The target is a nucleotidyltransferase from Xanthomonas, possibly a single domain of it. The site spans helices, strands and loops and mixes acidic with basic side chains. The binder is an antibody Fv. All structures and binding effects described here are computed, and none has been measured.

Target sequence: MSLEVTSHRSAIRRLVASHGATNPRLVGAGSPNVDASILVDLKPGTSDADMTRLHAELEELLRGRIDLLTPRDVPARQRATLLQGVQVI

Starting binder: VH: QVQLVQSGAEVKKPGASVKVSCKASGYTDDGLIMHWVRQAPGQGLEWMGRINRSGRVTKYAPRLQDRVTMTRDTSTSTVYMELSSLRSEDTAVYYCARTDDYVPSIDYWGQGTTVTVSS VL: DVVMTQSPLSLPVTLGQPASISCKSSQSLVDSKGYNNLNWFQQRPGQSPRRLIYEASNRSSGVPDRFSGSGSGTDFTLKISRVEAEDVGVYYCMQVGQFPHTFGQGTRLEIK

Here is the predicted structure of the unmutated complex.
């Protein structure tokens, strides 16, 4: 699963930027019901609707089910561990 | 199409907690983003929060964030909403609902679960 | 929070006549892609809500074409061109552009 993310690096970065986010990273730990987890940072003013649309476009690009996350979406007690284990896209 | 089936009615005393379940079923993807919305008797709809496909990400309405917890059991395709420190004003019908696959919009709702909080 | 204001709150309509419901938001609902992130729901008596309209003007599958949505930014309208008996219920607008998501107060449509 993470290999498809690597082969689409440029496209993922363009989609993320076009929806008001930055710094896409792949979370190393898998999760049930998803094929990959992608962590992004939000620019100020990015709407919840923008992120919902980005999620859909990333799933279409990667032909799979993904989590789209921000650091604030992860419970605080898990956040530091999650951020240490990411791979920059 | 996904069908959303919720657990049965609950009667609780003030100060207790309630945990409502919502099971997604169907021949399509059942790992959907799930919302919870409630409706007090004779009142309008109030969005409570949502949980993502993996269960990692929850977003709660600020008015409820200290009392609401949403979890997902992927092995049973079930989402749970737990509301603690119940008050009489929490008496309502609680709905689960899924997000549309293509647009940022709720498109299907469960049948609702009545929670009554009374002394 | 984005405040959604519906009017009227009670709408008695003669069968076969048109009906119109207004929804105004305290902030623009247009996102960076130009979509208006407003939905309309119908709740018939004793039933769960049902989506009628998404993105302000798109009719959901299975919704009769007598229902239409319009508007942009902060001002939105749901119209029923010819009210039928089955249209009795409460209609809600909902914004999904900003966190937290919020609903209007609801408009009760009745046949007079």
């Amino acid at each position: 699963m993470s290999l498809e993310v690597t082969s689409h690096r440029s496209a993922i970065r363009r989609l993320v930027a076009s929806h008001g986010a930055t710094n896409p990273r792949l979370v190393g730990a898998g999760s049930p019901n998803v094929d990959a987890s992608i962590l992004v940072d939000l620019k100020p003013g990015t709407s919840d609707a923008d992120m919902t649309r980005l999620h859909a476009e990333l799933e279409e690009l990667l032909r799979g089910r993904i989590d789209l996350l921000t650091p604030r979406d992860v419970p605080a007690r898990q956040r530091a561990t999650l951020l240490q284990g990411v791979q920059v896209i | 199409q996904v069908q959303l089936v919720q657990s049965g009615a609950e009667v609780k005393k003030p100060g207790a907690s309630v945990k409502v379940s919502c099971k997604a079923s169907g021949y399509t993807d059942d790992g959907l983003i799930m919302h919870w919305v409630r409706q007090a008797p004779g009142q309008g709809l109030e969005w409570m929060g949502r949980i993502n496909r993996s269960g990692r990400v929850t977003k709660y309405a600020p008015r409820l964030q200290d009392r609401v917890t949403m979890t997902r059991d992927t092995s049973t395709s079930t989402v749970y909403m737990e509301l603690s420190s119940l008050r009489s004003e929490d008496t309502a019908v609680y709905y689960c609902a899924r997000t549309d696959d293509y647009v940022p919009s709720i498109d299907y709702w469960g049948q609702g679960t009545t929670v009554t909080v009374s002394s | 929070d984005v405040v959604m204001t519906q009017s009227p709150l009670s709408l008695p309509v003669t069968l076969g006549q048109p009906a119109s419901i207004s929804c105004k938001s305290s902030q623009s609902l247009v996102d960076s892609k130009g979509y208006n992130n407003l939905n309309w729901f119908q709740q018939r008596p004793g039933q769960s809500p049902r989506r009628l309209i998404y993105e302000a003007s798109n009719r959901s599958s299975g919704v009769p074409d007598r229902f239409s949505g319009s508007g942009s930014g902060t001002d939105f309208t749901l119209k029923i061109s010819r009210v039928e008996a089955e249209d009795v219920g409460v209609y809600y607008c909902m914004q999904v552009g900003q966190f937290p998501h919020t609903f209007g107060q609801g408009t009760r449509l009745e046949i007079k």

Binder residues carry H: or L: for the heavy or light chain, and target residues have no prefix. Numbering runs sequentially along each chain. Each variant is built on and compared with the baseline, the best design so far, which is initially the starting binder.

## Variant 1

The H:R50Y + L:K33S variant is predicted to lose much of its affinity. In the baseline, H:R50 in CDR-H2 forms a salt bridge with D48, and L:K33 in CDR-L1 rests against H19. The substitutions remove both positive charges. The variant cannot be placed reliably on the target, so its new contacts are unknown.

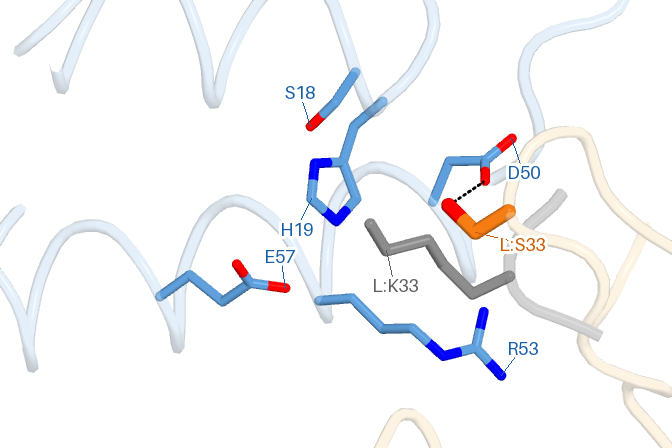
L:K33S is shown near S18, H19 and D50, with the old side chain gray, the new one orange and target residues blue. Each close-up shows one of several predicted models, with close polar atoms joined by dashes; the description keeps to bonds found in a majority of the models.

## Variant 2

Modeling suggests that, upon H:R50Y + L:G97E, the binder roughly retains its affinity. H:Y50 lies against D48 and replaces the salt bridge with a hydrogen bond. In CDR-L3, L:E97 keeps the backbone hydrogen bond to D48 and adds packing and a hydrogen bond with S47. These additions may offset the lost charge pair, but the baseline stays unchanged.

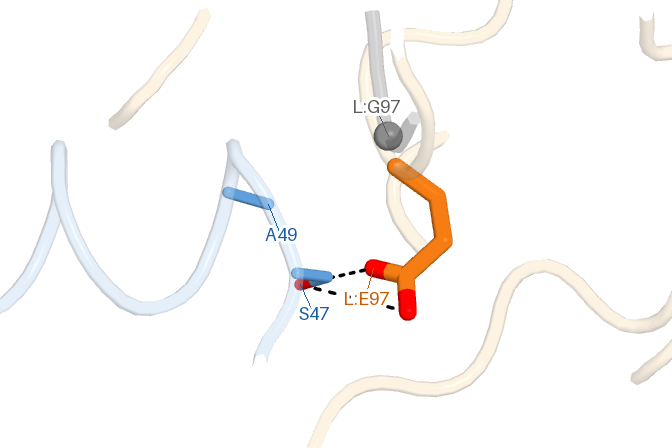
L:G97E is shown with S47 and A49.

## Variant 3

For H:R50Y + L:Y35R + L:N37D, predicted binding goes down. H:Y50 now only grazes D48. In CDR-L1, L:D37 turns a hydrogen bond with R53 into a salt bridge, while L:R35 puts a positive charge against R53 where a neutral ring lay. L:K33 also loses contact with H19. Repulsion and the missing D48 bridge plausibly outweigh the new charge pair.

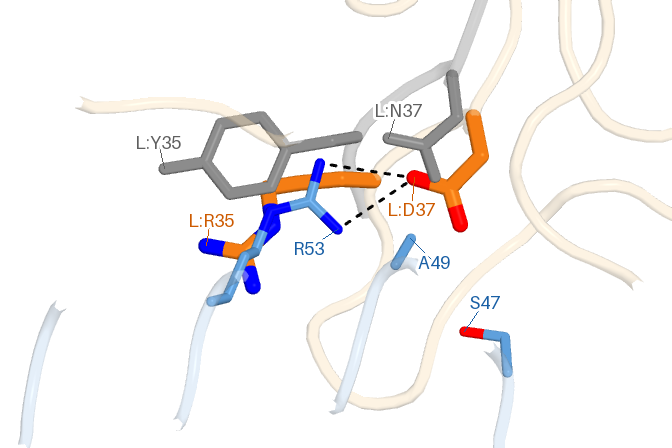
L:N37D and L:Y35R are shown with S47, A49 and R53.

## Variant 4

The H:R53H + H:R56S + L:N37L variant is expected to bind far more weakly. In the baseline CDR-H2, H:R53 pairs with E59 and lies against H55 and R65, while H:R56 hydrogen-bonds to S37 and the G30 backbone. Shorter side chains may not reach these partners, and leucine cannot replace the hydrogen bond from L:N37 to R53. No dependable model of the complex is available to check either explanation.

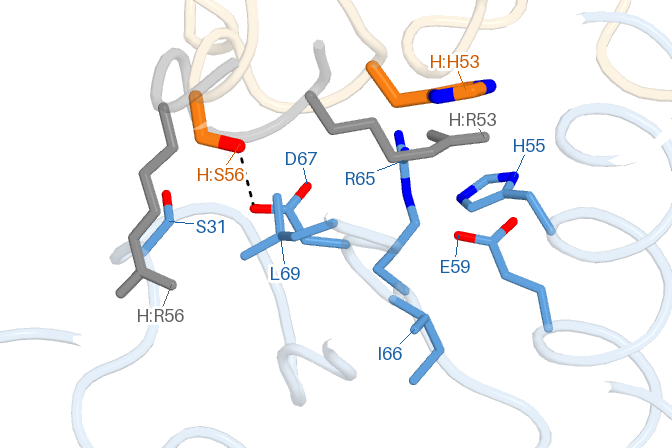
H:R53H and H:R56S are shown with S31, H55, E59 and R65.

## Variant 5

Modeling suggests that H:S54F + H:T58H causes a large loss of affinity. Both positions lie in CDR-H2, where H:S54 hydrogen-bonds to D67 and H:T58 has no consistent target contact. Phenylalanine removes the hydroxyl and adds bulk beside a carboxylate, which could be costly. The variant's binding geometry is uncertain, however, and the two effects cannot be separated.

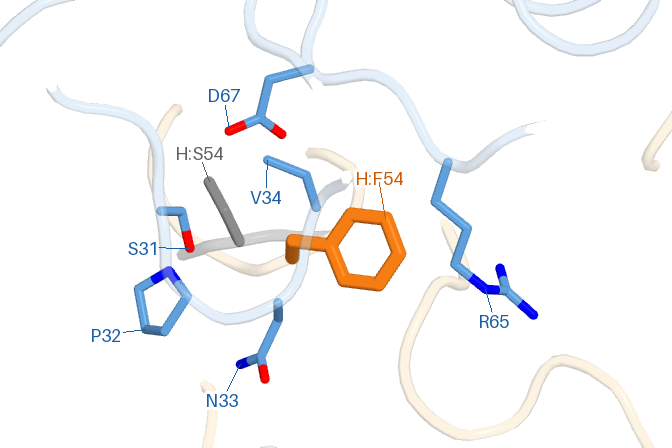
H:S54F is shown with P32, V34 and D67.

## Variant 6

With L:N58K + L:G97V, predicted binding rises sharply. Position L:58 in CDR-L2 makes no lasting contact before or after, and L:V97 preserves the backbone hydrogen bond with D48. New hydrogen bonds join H:R50 to T52 and the backbone of L:V96 to that of A49. Valine is less flexible than glycine and may steady CDR-L3, although the lysine could also contribute. Both substitutions enter the baseline.

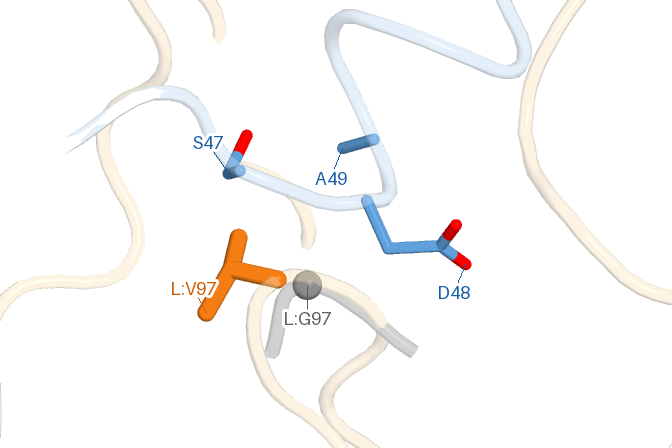
L:G97V is shown with S47, D48 and A49.

## Variant 7

The H:N52Y + L:K33N variant is predicted to suffer a large drop in affinity. H:N52 in CDR-H2 hydrogen-bonds to D67, whereas tyrosine merely brushes D67 and L68. The bond from H:R50 to T52 also disappears. L:N33 exchanges packing on H19 for a hydrogen bond, and H:S54 gains contact with V34. The lost D67 bond is a plausible cause, though the lysine's removal may matter too.

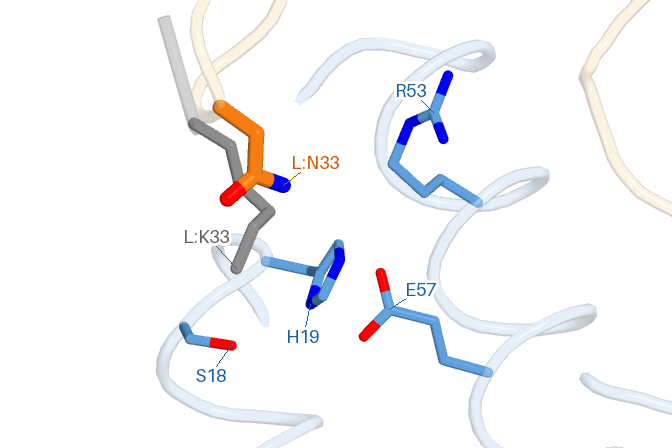
L:K33N is shown with S18, H19, R53 and E57.

## Variant 8

Modeling suggests that, upon H:R53A + L:F99L, the binder gains affinity. Alanine gives up the E59 salt bridge and packing on R65, leaving a faint contact with V34, but it also removes a positive charge near R65. In CDR-L3, leucine sits against D48 as phenylalanine did. The backbone bond to A49 shifts from L:V96 to L:V97, and H:R50 loses its bond to T52. A better-seated CDR-L3 may contribute, but neither substitution is isolated. Both are carried forward.

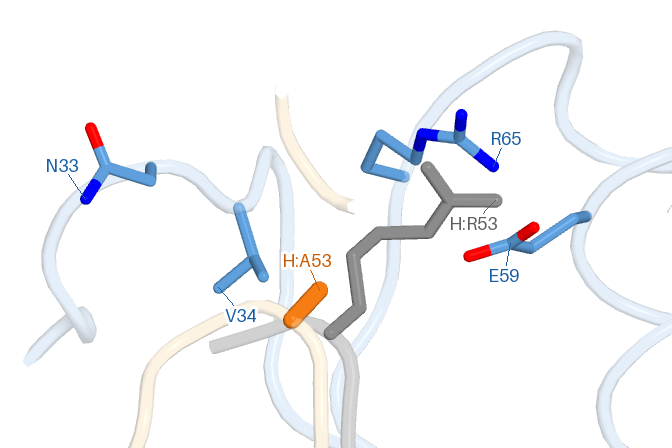
H:R53A is shown with V34, E59 and R65.

## Variant 9

For L:S32N + L:E55N, computed binding stays about level. L:N32 in CDR-L1 keeps serine's hydrogen bonds to D50 and adds packing there. L:N55 in CDR-L2 holds R53 by a hydrogen bond instead of a salt bridge, and H:P104 in CDR-H3 loses contact with A49. The amides appear to be adequate polar replacements, but neither is adopted.

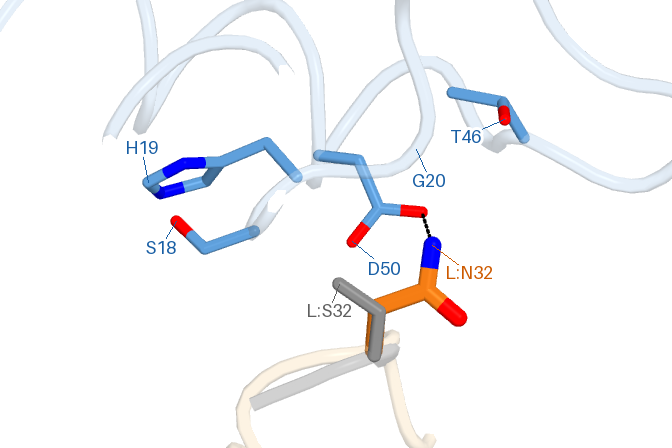
L:S32N is shown with H19, T46 and D50.

## Variant 10

The H:A53R + H:T99Q + H:Y102K variant is predicted to gain affinity. The restored arginine pairs with E59 and lies against V34 and R65, despite the latter's like charge. Its backbone and that of H:D30 hydrogen-bond to N33, and framework residue H:T74 meets P32. In CDR-H3, H:Q99 gains a marginal contact with T52, while H:K102 skims A56 as tyrosine did.

Arginine makes the clearest new contacts, yet its removal also accompanied an improvement in variant 8, so the partner substitutions may matter in either case. All three join the baseline.

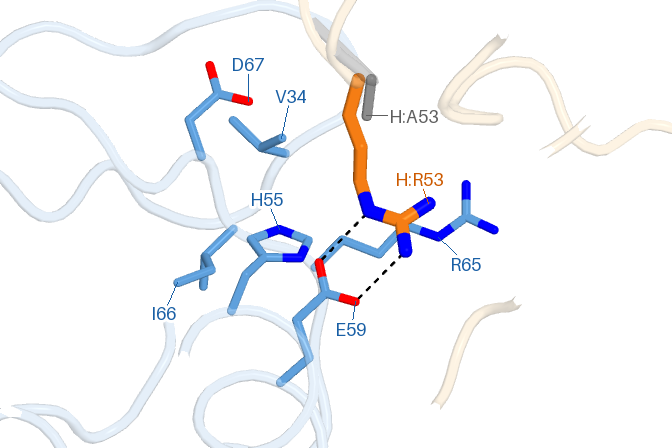
H:A53R is shown with V34, H55, E59 and R65.

## Variant 11

Modeling suggests that, upon H:K59R + L:Y35V, the binder loses affinity. H:R59 in CDR-H2 keeps the salt bridge with D73, and L:V35 still touches R53, though valine offers less surface than an aromatic ring. H:D30 loses its bond to N33, H:R53 leaves V34, and H:R56 switches its hydrogen bond from S31 to S37. Either the smaller side chain or these shifts could account for the decline.

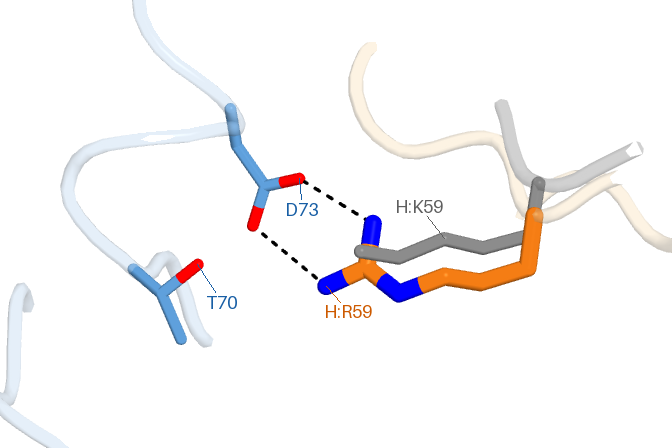
H:K59R is shown with T70 and D73.

## Variant 12

With H:D30H + H:R50Y, predicted binding falls. Histidine at H:30 in CDR-H1 loses the backbone hydrogen bond to N33. H:Y50 again trades the D48 salt bridge for packing and a hydrogen bond, and L:V97 no longer packs against A49. No variant containing H:R50Y improves on its baseline, which suggests that D48 prefers a charged partner, although the substitution never appears alone.

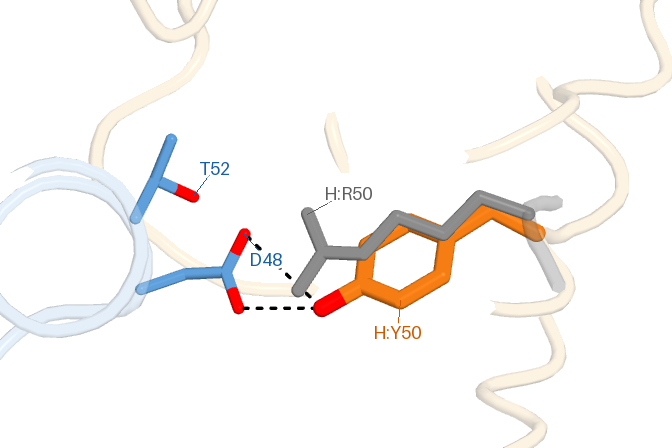
H:R50Y is shown with D48 and T52.

## Variant 13

The H:N52Q + L:N37D variant is expected to lose affinity. Glutamine keeps the D67 hydrogen bond and also reaches H55 and the L68 backbone, while L:D37 again forms a salt bridge with R53. H:L32 and H:S54 gain packing, but H:D30 loses its bond to N33, and H:R56 loses S31 and L69. The local contacts do not explain the decline, though the longer amide may displace its neighbors.

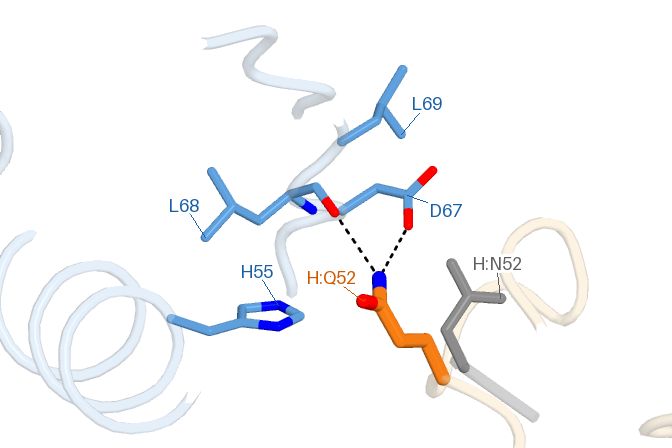
H:N52Q is shown with H55, D67, L68 and L69.

## Variant 14

Modeling suggests that L:S32F + L:V97W leaves affinity about the same. Phenylalanine loses serine's side-chain hydrogen bond to D50, keeps the backbone one, and lies against H19, G20, T46 and D50. Tryptophan retains the backbone bonds with D48 and A49 while its packing moves from A49 to S47. L:Q98 gains a hydrogen bond to the D48 backbone, and H:D29 loses its salt bridge with R65. Both positions seem to accept bulk without net benefit, and the baseline stands.

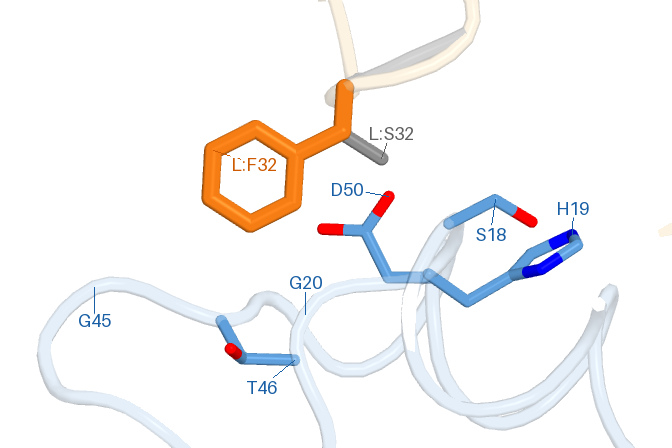
L:S32F is shown with H19, G20, T46 and D50.

## Variant 15

For H:Q99N + L:V97A + L:L99F, computed binding goes down. H:N99 contacts T52 as lightly as glutamine does. L:A97 keeps its backbone bonds but stops packing against A49, L:F99 only grazes D48 where leucine packed, and H:T74 loses P32. A looser CDR-L3 fit is a reasonable inference that agrees with variants 6 and 8.

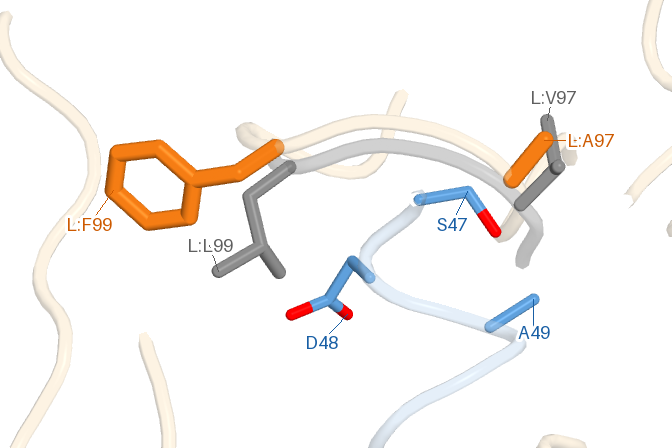
L:V97A and L:L99F are shown with S47, D48 and A49.

## Best design and target preferences

Variant 10 is the best design overall and is predicted to bind far better than the start. It differs from the start by H:T99Q + H:Y102K + L:N58K + L:G97V + L:F99L, and its interface is modeled with confidence.

Final binder: VH: QVQLVQSGAEVKKPGASVKVSCKASGYTDDGLIMHWVRQAPGQGLEWMGRINRSGRVTKYAPRLQDRVTMTRDTSTSTVYMELSSLRSEDTAVYYCARQDDKVPSIDYWGQGTTVTVSS VL: DVVMTQSPLSLPVTLGQPASISCKSSQSLVDSKGYNNLNWFQQRPGQSPRRLIYEASKRSSGVPDRFSGSGSGTDFTLKISRVEAEDVGVYYCMQVVQLPHTFGQGTRLEIK

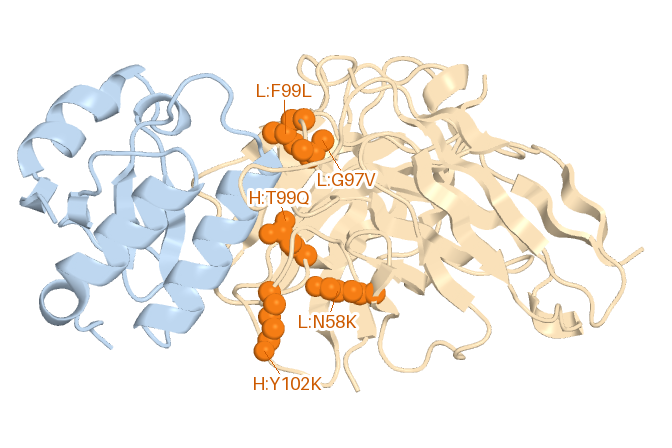
The final complex is shown with the target pale blue, the binder pale orange and side chains that differ from the start as orange spheres.

The predictions favor a close fit around D48 and A49, with arginine at H:50 for the salt bridge, histidine at L:101 for a hydrogen bond, and valine at L:97 and leucine at L:99 for packing. Target R53 is held by acidic L:D31 and L:E55, neutral L:N37, and packing from L:Y35, L:K33 and H:P104. D67 suits the short polar side chains of H:N52 and H:S54. Around these, H:D29, H:R53 and H:K59 supply opposite charges for R65, E59 and D73, although H:R53 appears dispensable in at least one setting.

Because the substitutions come in groups, these preferences are inferences. Positions L:32 and L:97 seem to tolerate larger residues, and L:55 a neutral amide. The predictions weigh against enlarging H:52 or H:54, placing tyrosine at H:50, replacing the ring at L:35 with arginine or valine, giving up L:K33 or L:N37, and shrinking L:97 to alanine or glycine.